# A two-helix minibinder on dephospho-CoA kinase

The starting design is a 63-residue minibinder, two helices joined by a loop, that lies against dephospho-CoA kinase from Bacteroidota. Every complex described here is a computed model, and every binding outcome is a prediction drawn from it, not a measurement.

Target sequence: MIIGLTGGIGSGKSMVAKAFGVMGCMVFNSDDAAREIYFDTEVKAQVIALLGKESYAGEKVLNKAFIGSKIFSDTVVLHQLNAIIHPAVRKRFEAFVEQHKGAIIMKESALLFEAKLDKDMDRIVLVVADDELRISRVMQRDGLSREDVLKKIKSQLPQEEKIILSDHIIRNNEQELVIPQVMSVLEKLKAHA

Starting binder: MKEILFKILDDMAEKADKVYKATDKELKKLGPPFNQKDRDDLNLAHAKFLKGIEDIKEEIRKQ

Predicted starting complex, target first:
Amino acid sequence: MIIGLTGGIGSGKSMVAKAFGVMGCMVFNSDDAAREIYFDTEVKAQVIALLGKESYAGEKVLNKAFIGSKIFSDTVVLHQLNAIIHPAVRKRFEAFVEQHKGAIIMKESALLFEAKLDKDMDRIVLVVADDELRISRVMQRDGLSREDVLKKIKSQLPQEEKIILSDHIIRNNEQELVIPQVMSVLEKLKAHA
Amino acid sequence: MKEILFKILDDMAEKADKVYKATDKELKKLGPPFNQKDRDDLNLAHAKFLKGIEDIKEEIRKQ
Repeated sequence: MIIGLTGGIGSGKSMVAKAFGVMGCMVFNSDDAAREIYFDTEVKAQVIALLGKESYAGEKVLNKAFIGSKIFSDTVVLHQLNAIIHPAVRKRFEAFVEQHKGAIIMKESALLFEAKLDKDMDRIVLVVADDELRISRVMQRDGLSREDVLKKIKSQLPQEEKIILSDHIIRNNEQELVIPQVMSVLEKLKAHA
Repeated sequence: MKEILFKILDDMAEKADKVYKATDKELKKLGPPFNQKDRDDLNLAHAKFLKGIEDIKEEIRKQ
């Protein structure tokens, strides 16, 4: 059974993912895999051929500003980069699923809906938080202005639309205990399997 | 006997929830740049403790 775990910026998705991991789920972090795949030998060679050596600032270090400047100014380059990265990440996920047959597998992805990966999931768990709390968390974590954070939120599918499309909701508003909700959702997922 | 053990384990879980809330309330006073890692660590410790309680319950059910 493959569960999509998602949440908008500032919702606390990564903490919830770790909690599911503690509870016995096998968690695949798609966001981490997408960064790590850049250092795969074949993938690195392809990225260098597309964008140049400047994409890498060190052996295990991306030049994020350089990569960002290349893809921001040219949507064709963005599509070409994604055509390198996405298949490689998919292959890693498929290997992860094979390695953990019989387990509840959680695919953790910040952009699950935006990347249209939701249709591939047996169930979807969404982490939500109030908009003002999300804004405050991101401003503090990333040192961004409120305006910059709002731009990032607006670039994602609205949280209210994600709620409608999701099977289970975990509320991270600092009013409800998160771990009991994780346990309750996990019980429901096990009963469905 | 199992009923008594389950009541004890449920009481432990309830007390753990109370300890988590009280501790997190104190961490909130420190403010986000100084408290975020500690609050995340507290959440994971809470998860591990509750998982341990559920594992014990499951072992009792097998007997």

On the binder's first helix, Asp17, Tyr20 and Lys21 gather around target Leu177, while Lys28 forms a salt bridge with Glu174 in the same target loop. The second helix runs across a largely nonpolar patch on the target's helices: Met15, Val22, Met23, Ile179 and Met183. Each step mutates the best design so far, the incumbent.

## The second helix and its neighbors

What happens with N43G and A47F, where binder Asn43 touches target Met15 and Ala47 sits against target Val22 and Ile179? Predicted affinity falls sharply, and the model finds no reliable placement for the binder. Phenylalanine may crowd the interface, and glycine may loosen the helix.

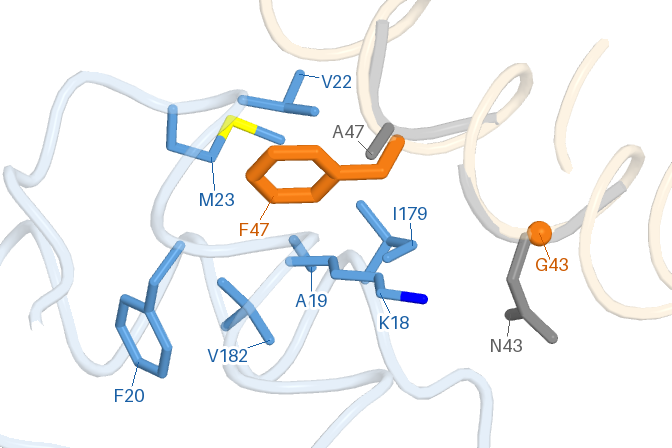
A47F and N43G on the earlier pose, with old side chains gray, new ones orange, and target residues, including Val22 and Ile179, blue. Throughout, dashed lines are the polar contacts of just the one model drawn; the description keeps to bonds found in a majority of the models.

How about A47K with E54I, changing the same alanine and a glutamate that rests on target Met183? This variant is much less likely to bind, by the model, and has no dependable pose. Burying a long, charged lysine among nonpolar residues could be costly.

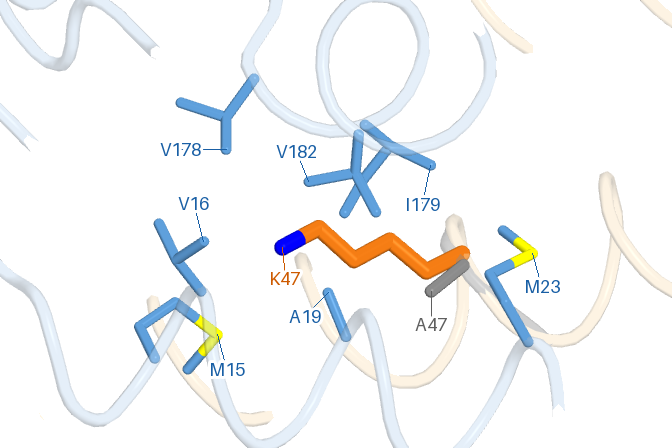
A47K overlaid on the earlier pose, near target Ala19, Met23 and Ile179.

Binder Arg39 pairs with target Glu174, and Asp40 grazes target Met15, so what do R39A and D40E do? Predicted affinity is about unchanged, and the start remains the incumbent. Both salt bridges to Glu174 disappear, but binder Glu40 settles on Met15 and Gln36 reaches target Arg137, perhaps offsetting the loss.

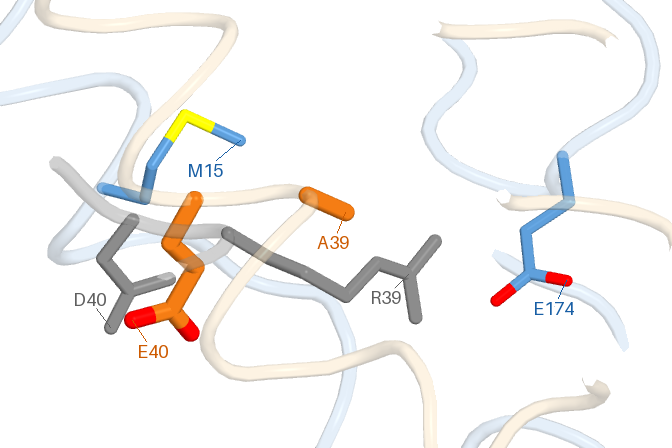
R39A and D40E with target Met15 and Glu174.

What if K21F and K51I replace the lysines lying on target Leu177 and Met23, respectively? Predicted affinity decreases steeply. With no trustworthy pose, contacts cannot explain why.

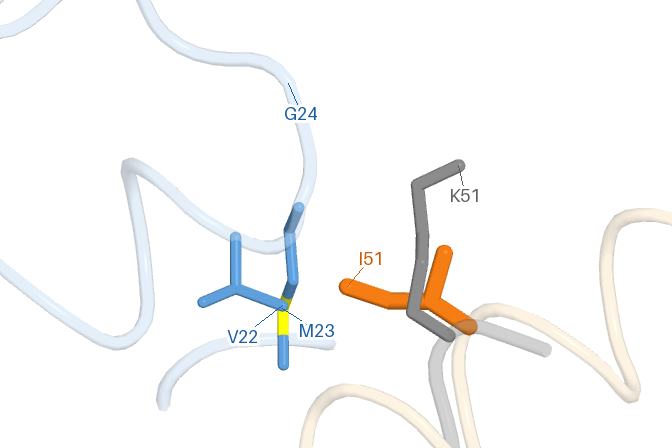
K51I beside target Val22, Met23 and Gly24.

How do K51M and E54V fare, at the positions touching target Met23 and Met183? The result is expected to be a far weaker binder, and its placement is uncertain. Losing Lys51 is common to this step and the previous one, which makes it a suspect.

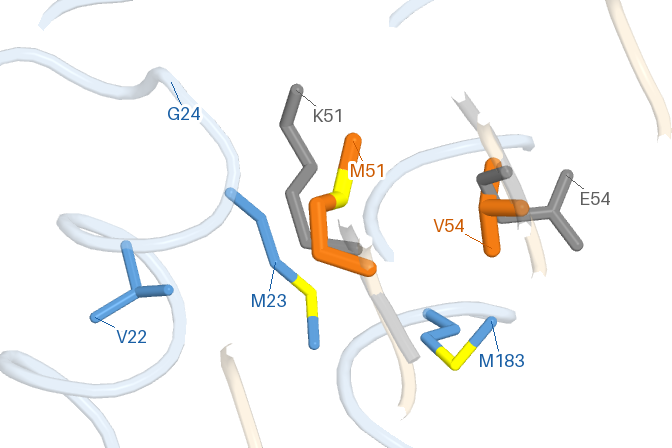
K51M and E54V with target Val22, Met23 and Met183.

What comes of A47V, facing target Val22 and Ile179, together with E54S over target Met183? Predicted affinity falls a long way, and no clear pose emerges. Even valine may be too large here, though the serine could also contribute.

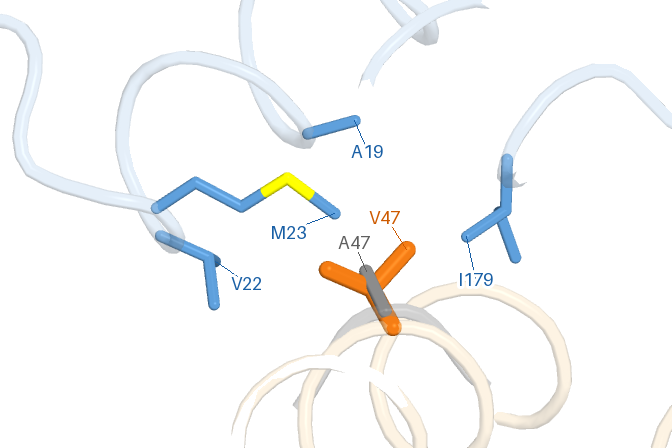
A47V among target Ala19, Val22, Met23 and Ile179.

And D17E with K51I, altering contacts with target Leu177 and Met23? By the model, binding is much less likely, again without a settled pose. Since aspartate to glutamate is a mild change, the isoleucine seems the likelier cause.

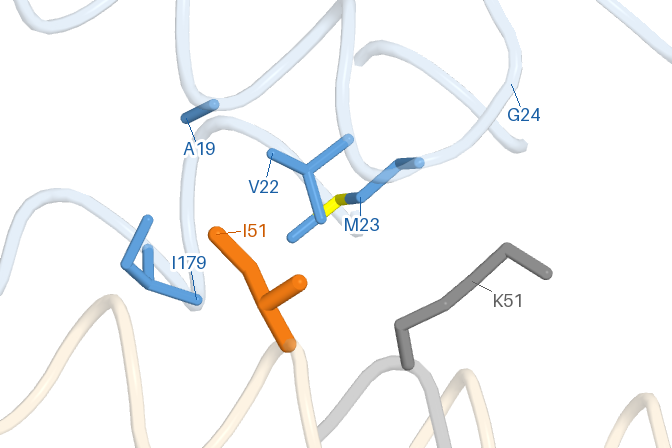
K51I near target Val22, Met23 and Ile179.

What about F34A, at a loop residue with no lasting target contact, plus E54M over target Met183? Predicted affinity rises, and both mutations enter the incumbent. Binder Met54 lies against Met183, while Ala34 still has no steady partner. A flexible, nonpolar side chain plausibly suits the target's methionine better than a charged one, although the loop change may share the credit.

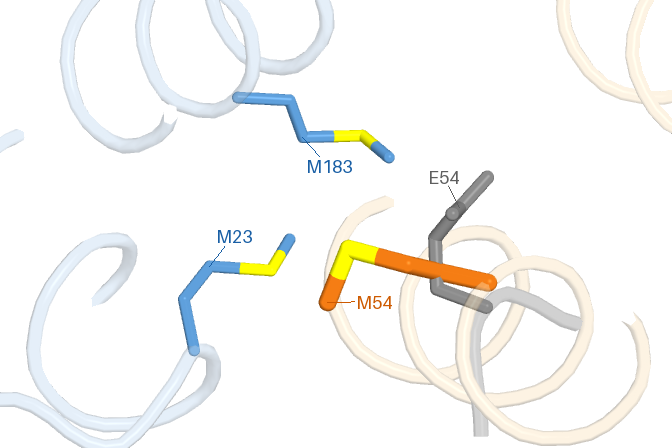
E54M with target Met23 and Met183.

## Both helices, from Leu177 to Met15 on the target

Binder Lys28 bridges to target Glu174 and Asn43 touches target Met15, so where do K28N and N43W lead? Predicted affinity decreases. Trp43 spreads over target Met15, Lys18, Ala19 and Ile179, but Asn28 lets go of the target, and binder Arg39 loses its salt bridge too. The added packing apparently fails to repay the loss at Glu174.

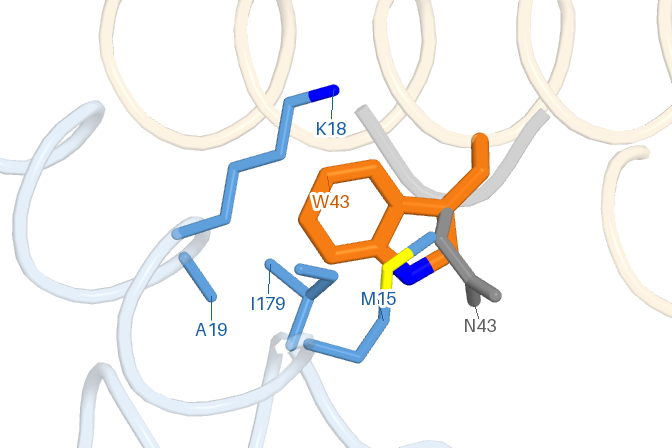
N43W with target Met15, Lys18, Ala19 and Ile179.

What follows from D17V, beside target Leu177, and A47F, against target Val22 and Ile179? A much weaker binder is expected, with no convincing pose. Crowding at position 47 again offers an explanation.

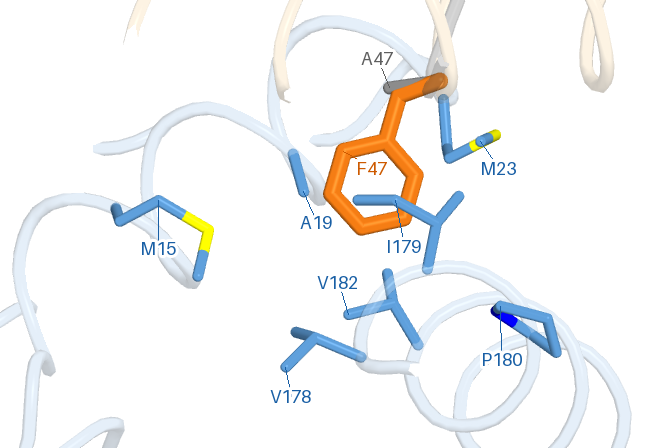
A47F placed on the earlier pose, near target Ala19, Met23 and Ile179.

How do the aromatic mutations D17F and N43Y behave, where the old residues touch target Leu177 and Met15? Predicted affinity holds about level, so the incumbent stays. Phe17 keeps the Leu177 contact, and Tyr43 hydrogen-bonds to the Met15 backbone while reaching target Ala19, Val178 and Ile179. Binder Leu50 leaves target Pro180, but the contacts do not clearly explain the lack of gain.

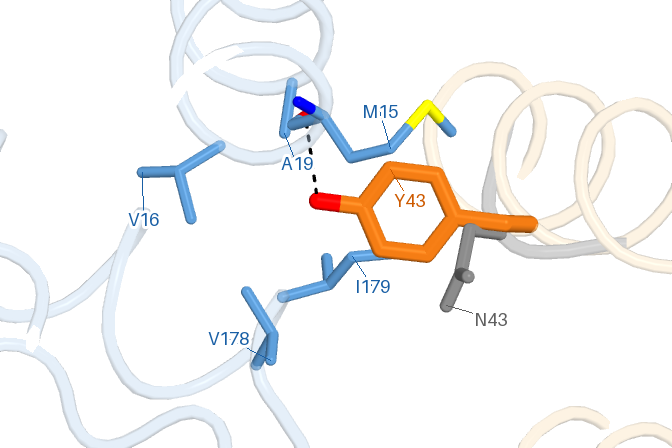
N43Y with target Met15, Ala19, Val178 and Ile179.

What do K21G and M54H do at the contacts with target Leu177 and Met183? The variant is less likely to bind, by the model. Gly21 only brushes Leu177, which binder Tyr20 also releases, and His54 leaves Met183 to graze target Lys190. Thinner nonpolar packing on both helices is a likely cause.

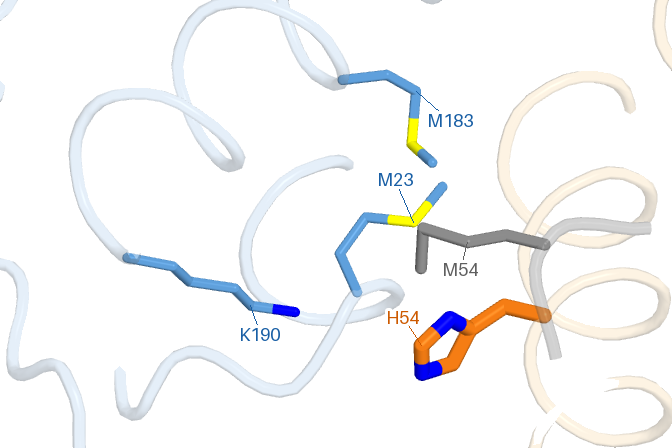
M54H with target Met23, Met183 and Lys190.

## The target loop around Glu174

What happens when D17N and K28H change a contact with target Leu177 and a salt bridge to target Glu174? Predicted affinity increases, and this becomes the incumbent. Asn17 has no steady contact, while His28 lies against Glu174 and hydrogen-bonds to it. The binder shifts, drawing its Ala47 and Leu50 off target Ile179 and letting its Tyr20 hydrogen-bond to the backbone of target Val178 and Ile179. This new seating may explain the gain, though neither mutation is tested alone.

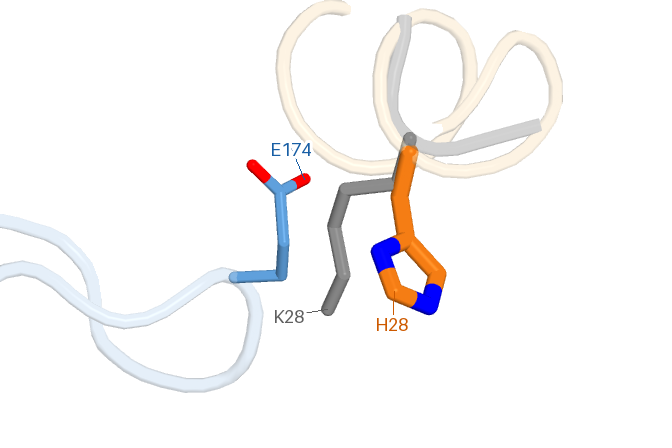
K28H beside target Glu174, with the old binder laid onto the new pose.

Binder Ile4 has no steady target contact, while Arg39 bonds to target Glu174 and the Asn173 backbone but sits near target Arg137. What do I4E and R39Y bring? The design is expected to be a stronger binder, and both mutations carry forward. Tyr39 rests on Glu174 and hydrogen-bonds to target Asn172, while binder Gln36 and the Ala34 backbone gain hydrogen bonds to Glu174. This network, and relief from repulsion between the arginines, probably help, though Glu4 could matter too.

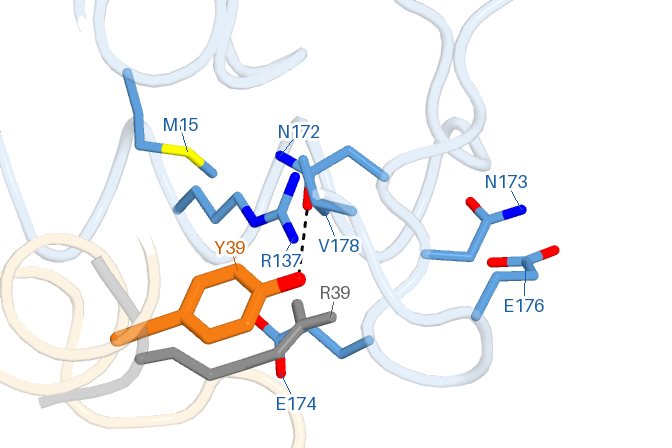
R39Y with target Arg137, Asn172 and Glu174.

What of Q36W and Y39M, when Gln36 touches target Arg137 and Glu174, and Tyr39 meets Asn172 and Glu174? Predicted affinity falls heavily. Trp36 keeps its partners and adds target Ser136 and Gln140, but Met39 cannot replace the bond to Asn172, and binder Ala34 loses its bond to Glu174. Well-placed polar contacts seem to outweigh added bulk here.

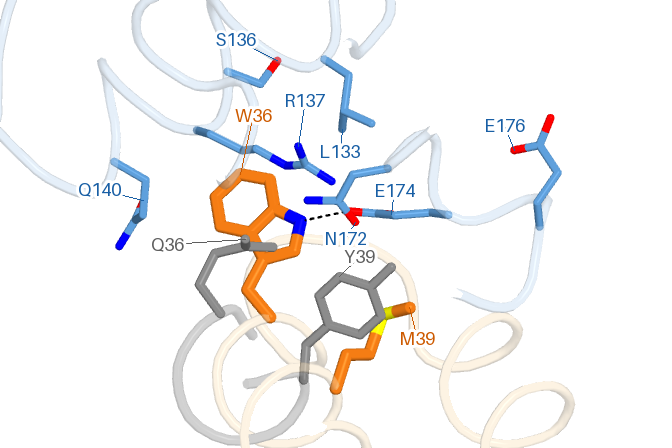
Q36W and Y39M with target Ser136, Arg137, Gln140, Asn172 and Glu174.

Binder Tyr20 bonds to the target backbone at Val178 and Ile179, and Tyr39 to target Asn172, so how do Y20F and Y39R compare? Predicted affinity decreases. Phe20, lacking the hydroxyl, loses those backbone bonds and merely skims target Leu177. Arg39 regains its salt bridge to target Glu174, but binder Ala34 and Gln36 lose their bonds there. Either loss could account for the drop.

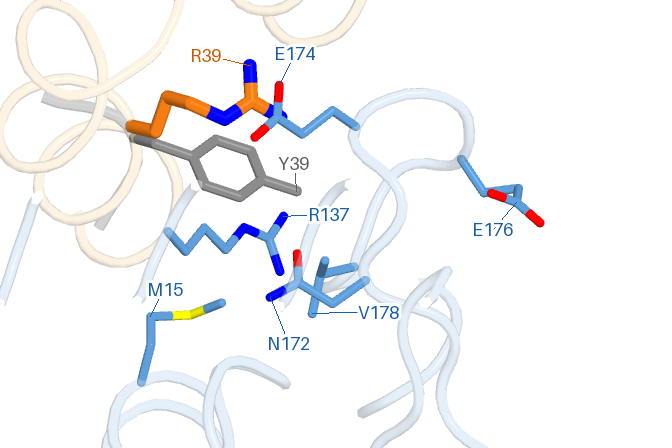
Y39R with target Arg137, Asn172 and Glu174.

## The target helix around Val22

What results from K21A and A47R, whose original residues touch target Leu177 and Val22? The model makes binding far less likely and cannot place the binder reliably. Arginine may simply be too big for position 47, although trimming Lys21 could also hurt.

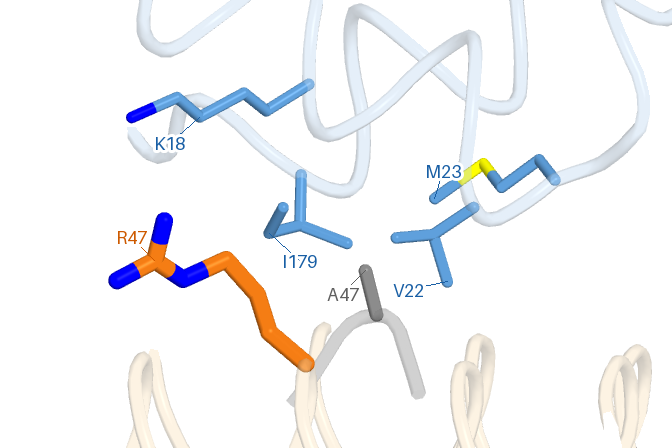
A47R with target Lys18, Val22, Met23 and Ile179.

How do L44D and K51F fare, with Leu44 lying on target Lys18 and Ala19, and Lys51 on target Val22 and Met23? A far weaker binder is expected, with no credible pose. Aspartate gives up leucine's nonpolar surface, and a rigid ring may fit poorly where lysine can bend.

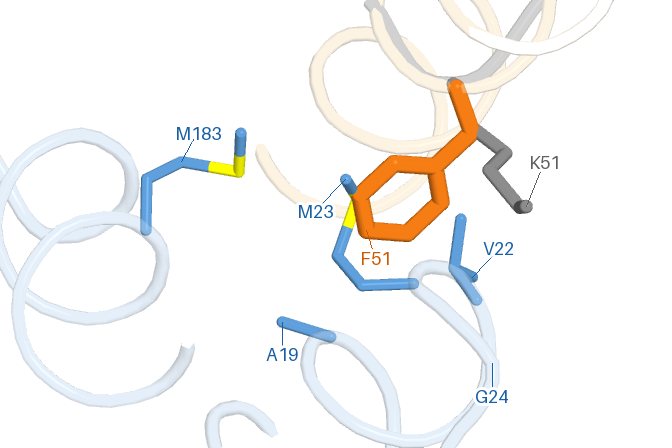
K51F on the earlier pose, near target Val22, Met23 and Met183.

## What the interface asks for

The best design overall carries I4E, D17N, K28H, F34A, R39Y and E54M, and its predicted affinity is far above that of the start, with a confidently modeled interface.

Final binder: MKEELFKILDDMAEKANKVYKATDKELHKLGPPANQKDYDDLNLAHAKFLKGIMDIKEEIRKQ

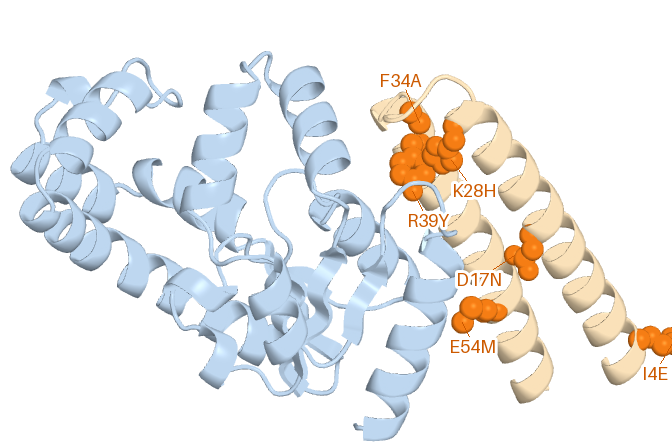
The whole final complex, with the target pale blue, the binder pale orange, and side chains that differ from the start as orange spheres.

Along the target's loop, the predictions favor hydrogen bonds backed by packing. Binder Tyr20 reaches the backbone of target Val178 and Ile179, binder Tyr39 meets target Asn172, and binder His28, Gln36 and the Ala34 backbone surround target Glu174. Binder Tyr20, Lys21 and Asp24 cover target Leu177.

Against the target's helices, they favor a small alanine at binder position 47, lysine at 51 and a flexible, nonpolar methionine at 54, with Leu44 alongside. Every variant that enlarges Ala47 or makes Lys51 nonpolar is predicted to bind far more weakly, so both changes are best avoided, as is stripping the hydroxyls from positions 20 and 39. Large aromatics at 36 or 43 add contacts without a predicted gain. Because the mutations come in pairs, each of these preferences remains an inference.